Engineer: Which surface does this 77-residue minibinder cover on its target, a Sel1 repeat family protein from Campylobacter?

Target: MKKIVLAMVVAGLCSLNLSAGELEDNIKKCDGGDAQACLKVSDAYFSMDENHPKRSEFHEKACNLKNADGCMLVGFSYEKKGDMANAKKFYTRACDLGNEVACTMK

Starting binder: MLLAVRLIGRFRAKLFLEREFEKRILYSVEVRDAKTGEFQGKVPFHSPKSRPLQNASPARIHNVLKSYAIYVDFKNQ

Structure prediction before any mutation:
Amino acid sequence: MKKIVLAMVVAGLCSLNLSAGELEDNIKKCDGGDAQACLKVSDAYFSMDENHPKRSEFHEKACNLKNADGCMLVGFSYEKKGDMANAKKFYTRACDLGNEVACTMK
Amino acid sequence: MLLAVRLIGRFRAKLFLEREFEKRILYSVEVRDAKTGEFQGKVPFHSPKSRPLQNASPARIHNVLKSYAIYVDFKNQ
Repeated sequence: MKKIVLAMVVAGLCSLNLSAGELEDNIKKCDGGDAQACLKVSDAYFSMDENHPKRSEFHEKACNLKNADGCMLVGFSYEKKGDMANAKKFYTRACDLGNEVACTMK
Repeated sequence: MLLAVRLIGRFRAKLFLEREFEKRILYSVEVRDAKTGEFQGKVPFHSPKSRPLQNASPARIHNVLKSYAIYVDFKNQ
């Protein structure tokens, strides 16, 4: 049995190119407590430069707002630095918040 | 055994069932560049047999593949 499902849409708040006005609006929403908006901002900075320093800043904001995906992404950052103690801390937080992939990394 | 394929941004992610154990199932996600086919990485992981991915919703499969594609991309930066 083969199921080849070519998904054309990334669930892709993370992959959208935002206009300058949309970016500014999402920064305001993120600062107002909308964790999904924080992730949209981080994706916009990633599109500009995959090593953009503000990318991780907005992952941290999303995690502080209890977004599971944001916490997993903070964990990835610590893992890249070789800081596995902090990486596993954030993977555990992401897992507890509902990211099942982070549960496999803790 | 190939369970699913998804396009995640510039990547093509494939979910494989590798082996079944008594209480867990070993899977892997293979990530390649969608345009060139260049191998980017492959990540093994276990999932409880009580929640197998073979019967997972399309949304759950998408989220698993997306998370591992982002992880592979991040590791390659």

Analyst: A mostly helical patch, where the target's nonpolar M72, F76, V101 and M105 lie among charged R55, E79, K80 and E100. The binder covers it mainly with its helix. The structures and binding effects described here are all computed, not measured.

Engineer: Estimate whether R60→I + H62→F, in the binder's helix, improves, impairs or maintains binding. R60 forms a salt bridge with target E100; H62 has no steady partner.

Analyst: It likely impairs binding greatly, and no reliable pose emerges. Losing the salt bridge may matter, but the two edits cannot be separated.

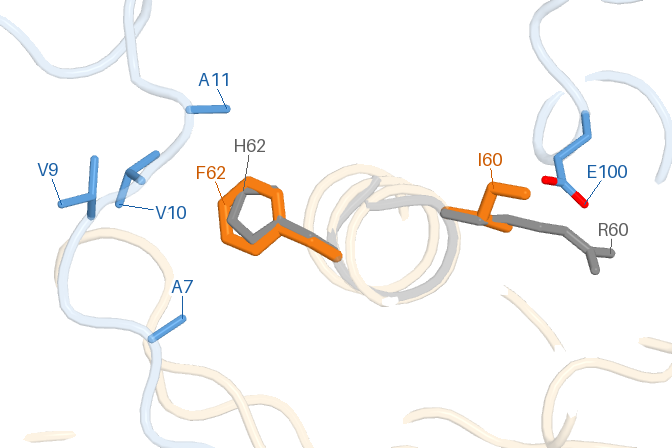
R60→I + H62→F overlaid on the earlier pose, with old side chains gray, new ones orange and target residues, including V10 and E100, blue. The close-ups each come from a single predicted structure, whose polar contacts are dashed; the text goes by what most predictions agree on, which may be fewer bonds.

Engineer: If you tried K66→Y, what would you anticipate? This helix lysine has no regular contact with the target.

Analyst: A predicted decline. The binder's placement becomes uncertain, and the contacts don't explain why.

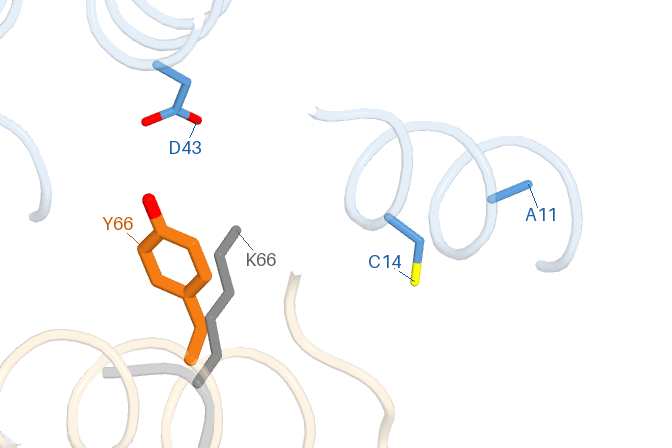
K66→Y with target A11, C14 and D43.

Engineer: Does H62→V alone cost us anything, given that the histidine lacks a lasting contact?

Analyst: Yes, some predicted binding is lost, and the pose is unsettled. Valine's poor fit to helices could contribute.

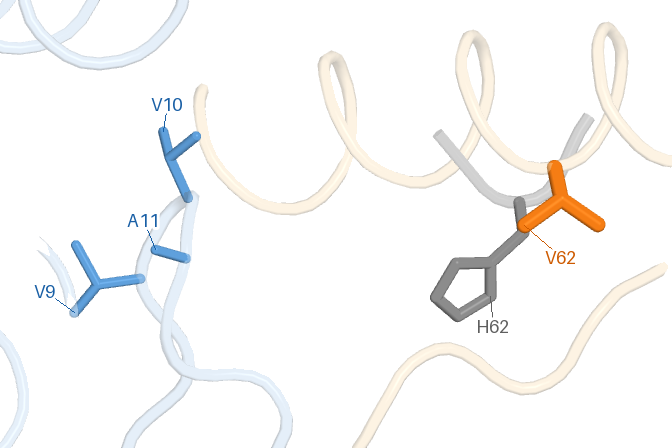
H62→V with target V9, V10 and A11.

Engineer: Does the Y71→I variant hold on more tightly? This helix tyrosine lies against target F76, E79 and M105 and hydrogen-bonds to E79.

Analyst: Seemingly not; its modelled grip loosens, with no dependable pose. Isoleucine probably cannot replace the ring's reach or its hydroxyl. The start remains the running best.

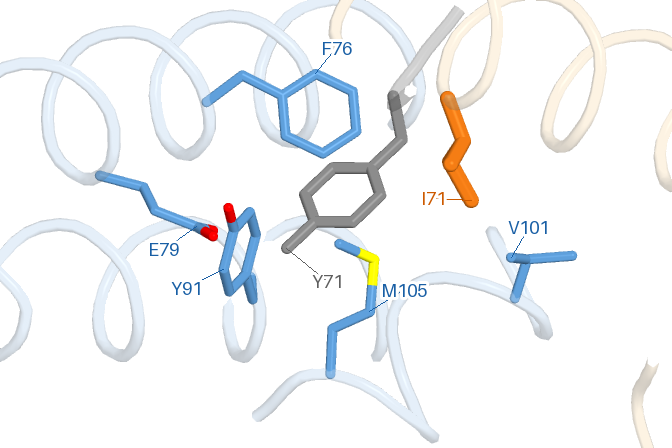
Y71→I with target F76, E79 and M105.

Engineer: Estimate the effect of K75→M. This helix lysine forms a salt bridge with target E79.

Analyst: Binding is predicted to improve, making this candidate the running best. M75 rests against target F76, E79 and K80, and binder F74 gains a backbone hydrogen bond to K80, though binder R60 and V64 lose their packing against E100. A flexible nonpolar chain apparently suits the ring and the carbon stems of those charged residues.

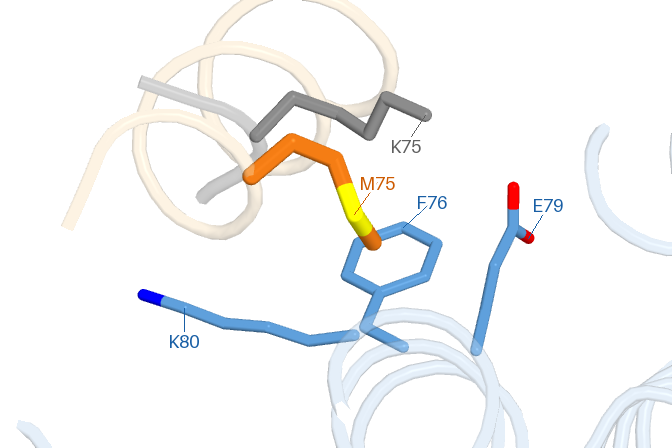
K75→M with target F76, E79 and K80.

Engineer: What would you anticipate from Y68→T? This helix tyrosine touches target V101 and M105 and hydrogen-bonds to T104.

Analyst: A steep predicted decline, without a clear pose. Threonine has a hydroxyl but is probably too short to span that patch.

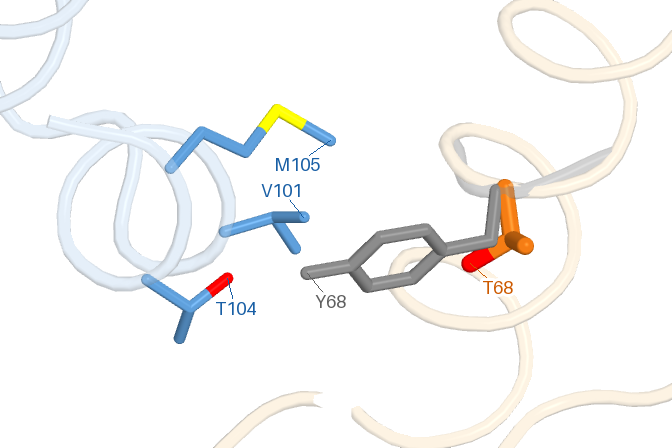
Y68→T overlaid on the earlier pose, with target V101, T104 and M105.

Engineer: Does Y68→Q, replacing that same tyrosine, cost us anything?

Analyst: Yes, much predicted binding is lost, and placement is again uncertain. Glutamine is longer and can hydrogen-bond, so the two results suggest the ring itself matters.

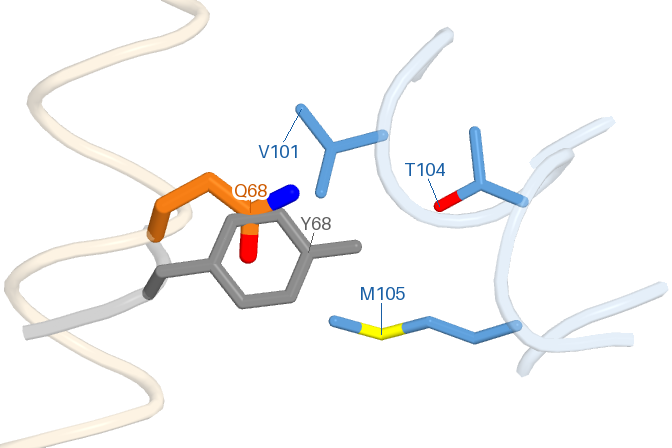
Y68→Q with target V101, T104 and M105.

Engineer: Does F74→D hold on more tightly? This helix phenylalanine meets target R55, F76 and S77, with its backbone bonded to K80.

Analyst: Seemingly not; the computed grip loosens sharply, leaving no convincing pose. A short, charged side chain is presumably costly to bury beside F76.

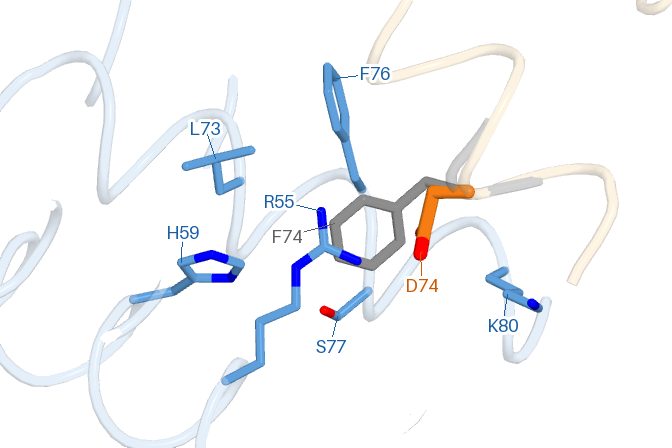
F74→D overlaid on the earlier pose, with target R55, F76, S77 and K80.

Engineer: Estimate what Y71→T does. The tyrosine still contacts target F76, E79 and M105.

Analyst: It likely impairs binding severely, and no trustworthy pose is predicted. Like isoleucine, threonine is short and branched, which points to a need for tyrosine's reach.

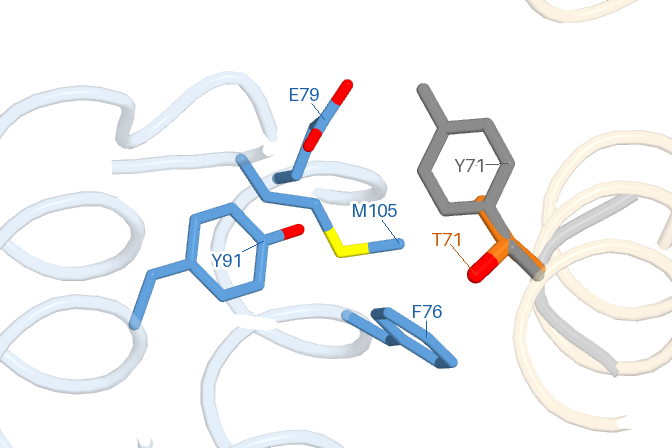
Y71→T overlaid on the earlier pose, with target F76, E79 and M105.

Engineer: What would you expect from I70→R? This helix isoleucine leans on target F76.

Analyst: Essentially no predicted change. R70 forms a salt bridge with target D69, and binder R60 and V64 regain packing against E100, perhaps offsetting the lost ring contact. The running best keeps I70.

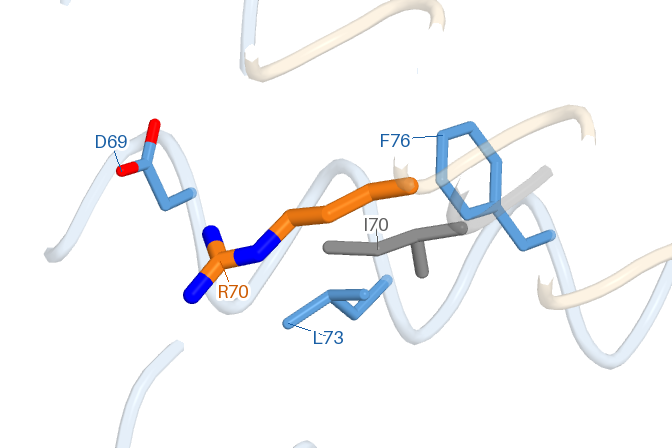
I70→R with target D69, L73 and F76.

Engineer: Does F45→H cost us anything? F45, on the binder's fourth strand, touches target T104.

Analyst: No, predicted binding gains greatly, and the edit joins M75 in the running best. H45 contacts target V101, binder R60 and V64 settle against E100 again, and binder S67 hydrogen-bonds to target N99. The smaller, polar ring may let the helix seat better.

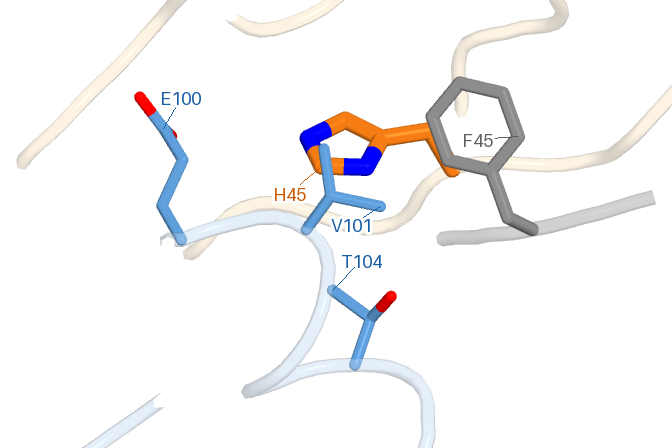
F45→H with target E100, V101 and T104.

Engineer: Does F74→M + Q77→Y hold on more tightly? F74 now touches target R55, L73, F76, S77 and K80. Q77, in the binder's final loop, meets F46 and hydrogen-bonds to R55.

Analyst: Seemingly not; its modelled grip loosens. Both positions keep backbone bonds to K80, but M74 covers only F76 and S77, and Y77 trades F46 and R55 for target N51. Target E50 gains a salt bridge with binder R10 but sits near the like-charged binder D73. Either edit could be responsible.

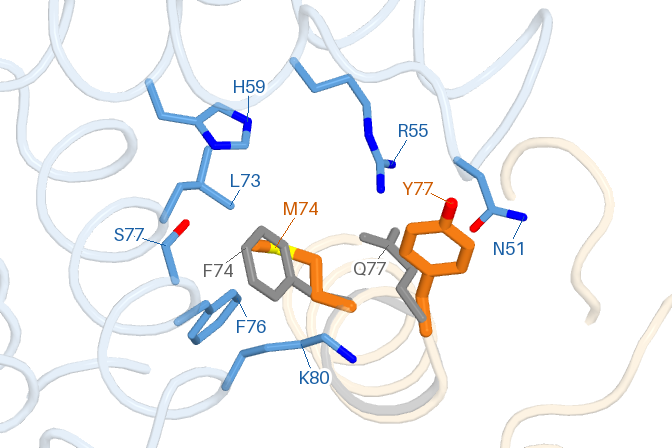
F74→M + Q77→Y with target N51, R55, F76 and K80, the old binder overlaid on the new pose.

Engineer: Estimate the effect of V64→Y + F74→I. V64, in the helix, touches target E100 and V101; F74 has the same broad footprint.

Analyst: The pair likely impairs binding. In the model, Y64 keeps valine's partners, while I74 reaches only F76 and K80. Binder K66 gains a salt bridge with target D43, but H45 loses V101. Reduced coverage at 74 is a plausible cause, though neither edit is isolated.

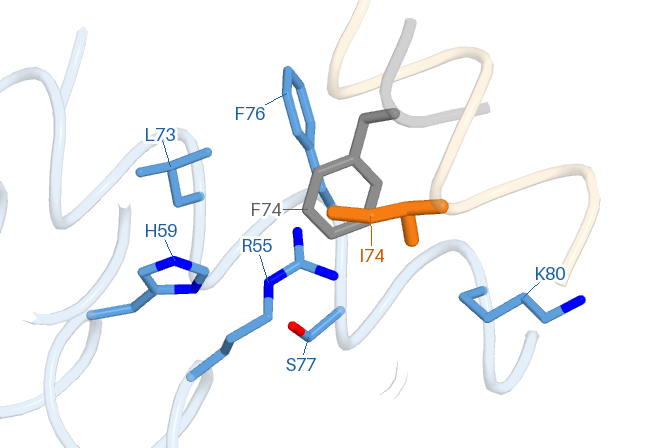
F74→I with target R55, L73, F76 and K80.

Engineer: What would you anticipate from M75→I? The methionine lies across target F76, E79 and K80.

Analyst: A large predicted decline. I75 retains only E79, and binder F74 stops packing against K80. Being nonpolar seems insufficient here; methionine's length and flexibility probably count.

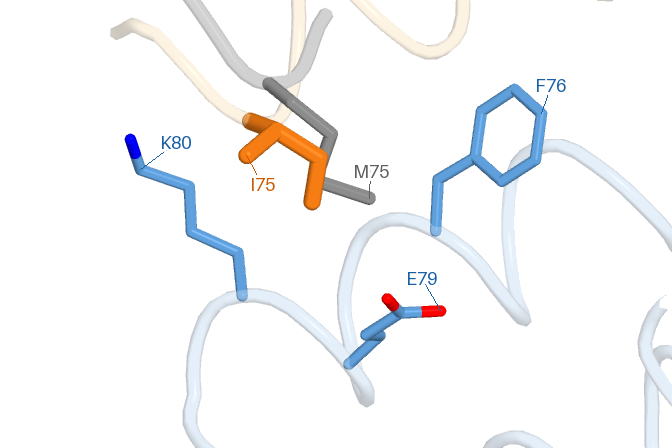
M75→I with target F76, E79 and K80.

Engineer: Does H45→L cost us anything? The strand histidine rests on target V101.

Analyst: Yes, a great deal of predicted binding. L45 finds no stable contact, the pose shifts, and binder V64 leaves target E100 and V101. With phenylalanine also trailing histidine, this site seems to prefer a compact polar ring.

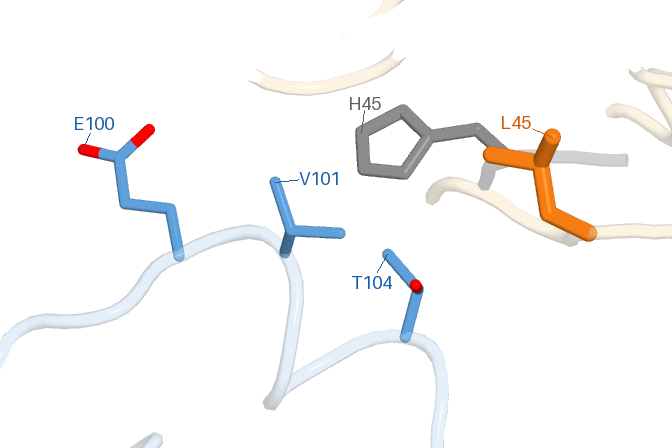
H45→L with target E100, V101 and T104.

Engineer: Does S47→I + S67→W hold on more tightly? S47, on the fourth strand, has no consistent contact. S67, in the helix, touches target M72 and V101 and hydrogen-bonds to N99.

Analyst: Seemingly yes; predicted binding improves, and this candidate becomes the running best. W67 gives up the hydrogen bond but spreads over target D69, M72, L73, F76 and V101, while I47 only grazes T104. The large ring's coverage may explain the gain, but the credit belongs to the pair.

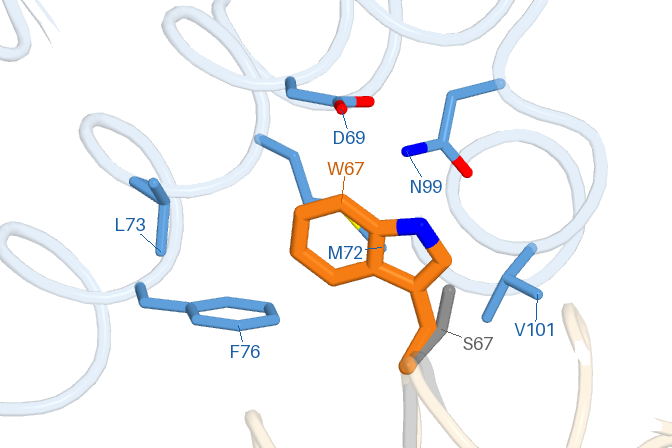
S67→W with target D69, M72, L73, F76 and V101, the old binder overlaid on the new pose.

Engineer: Which design comes out best overall?

Analyst: The one carrying F45→H + S47→I + S67→W + K75→M. It is predicted to bind far better than the start, with a confidently modelled interface.

Its sequence: MLLAVRLIGRFRAKLFLEREFEKRILYSVEVRDAKTGEFQGKVPHHIPKSRPLQNASPARIHNVLKWYAIYVDFMNQ

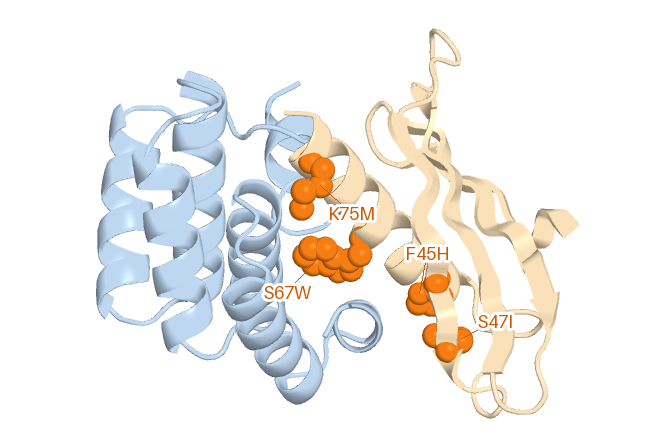
The final complex, with the target pale blue, the binder pale orange and side chains that differ from the start as orange spheres.

Engineer: So what does this target want from a binder?

Analyst: The predictions favor a helix that lays large side chains over target F76, V101 and their neighbors. On the binder, that means tyrosines at 68 and 71, hydrogen-bonded to target T104 and E79, phenylalanine at 74 and flexible methionine at 75. They also favor tryptophan at 67 together with isoleucine at 47, and histidine at 45, although H45 shows no steady contact in the final model. Around this core, binder R51 and R60 pair with target E100, and binder Q77 hydrogen-bonds to target R55 and K80. Position 70 tolerates arginine.

They argue against trading the rings at 68, 71 and 74 for smaller or charged side chains, and against isoleucine at 75 or leucine at 45. Nor should binder positions 62 and 66 be treated as free: they lack steady contacts, yet edits at both weaken predicted binding.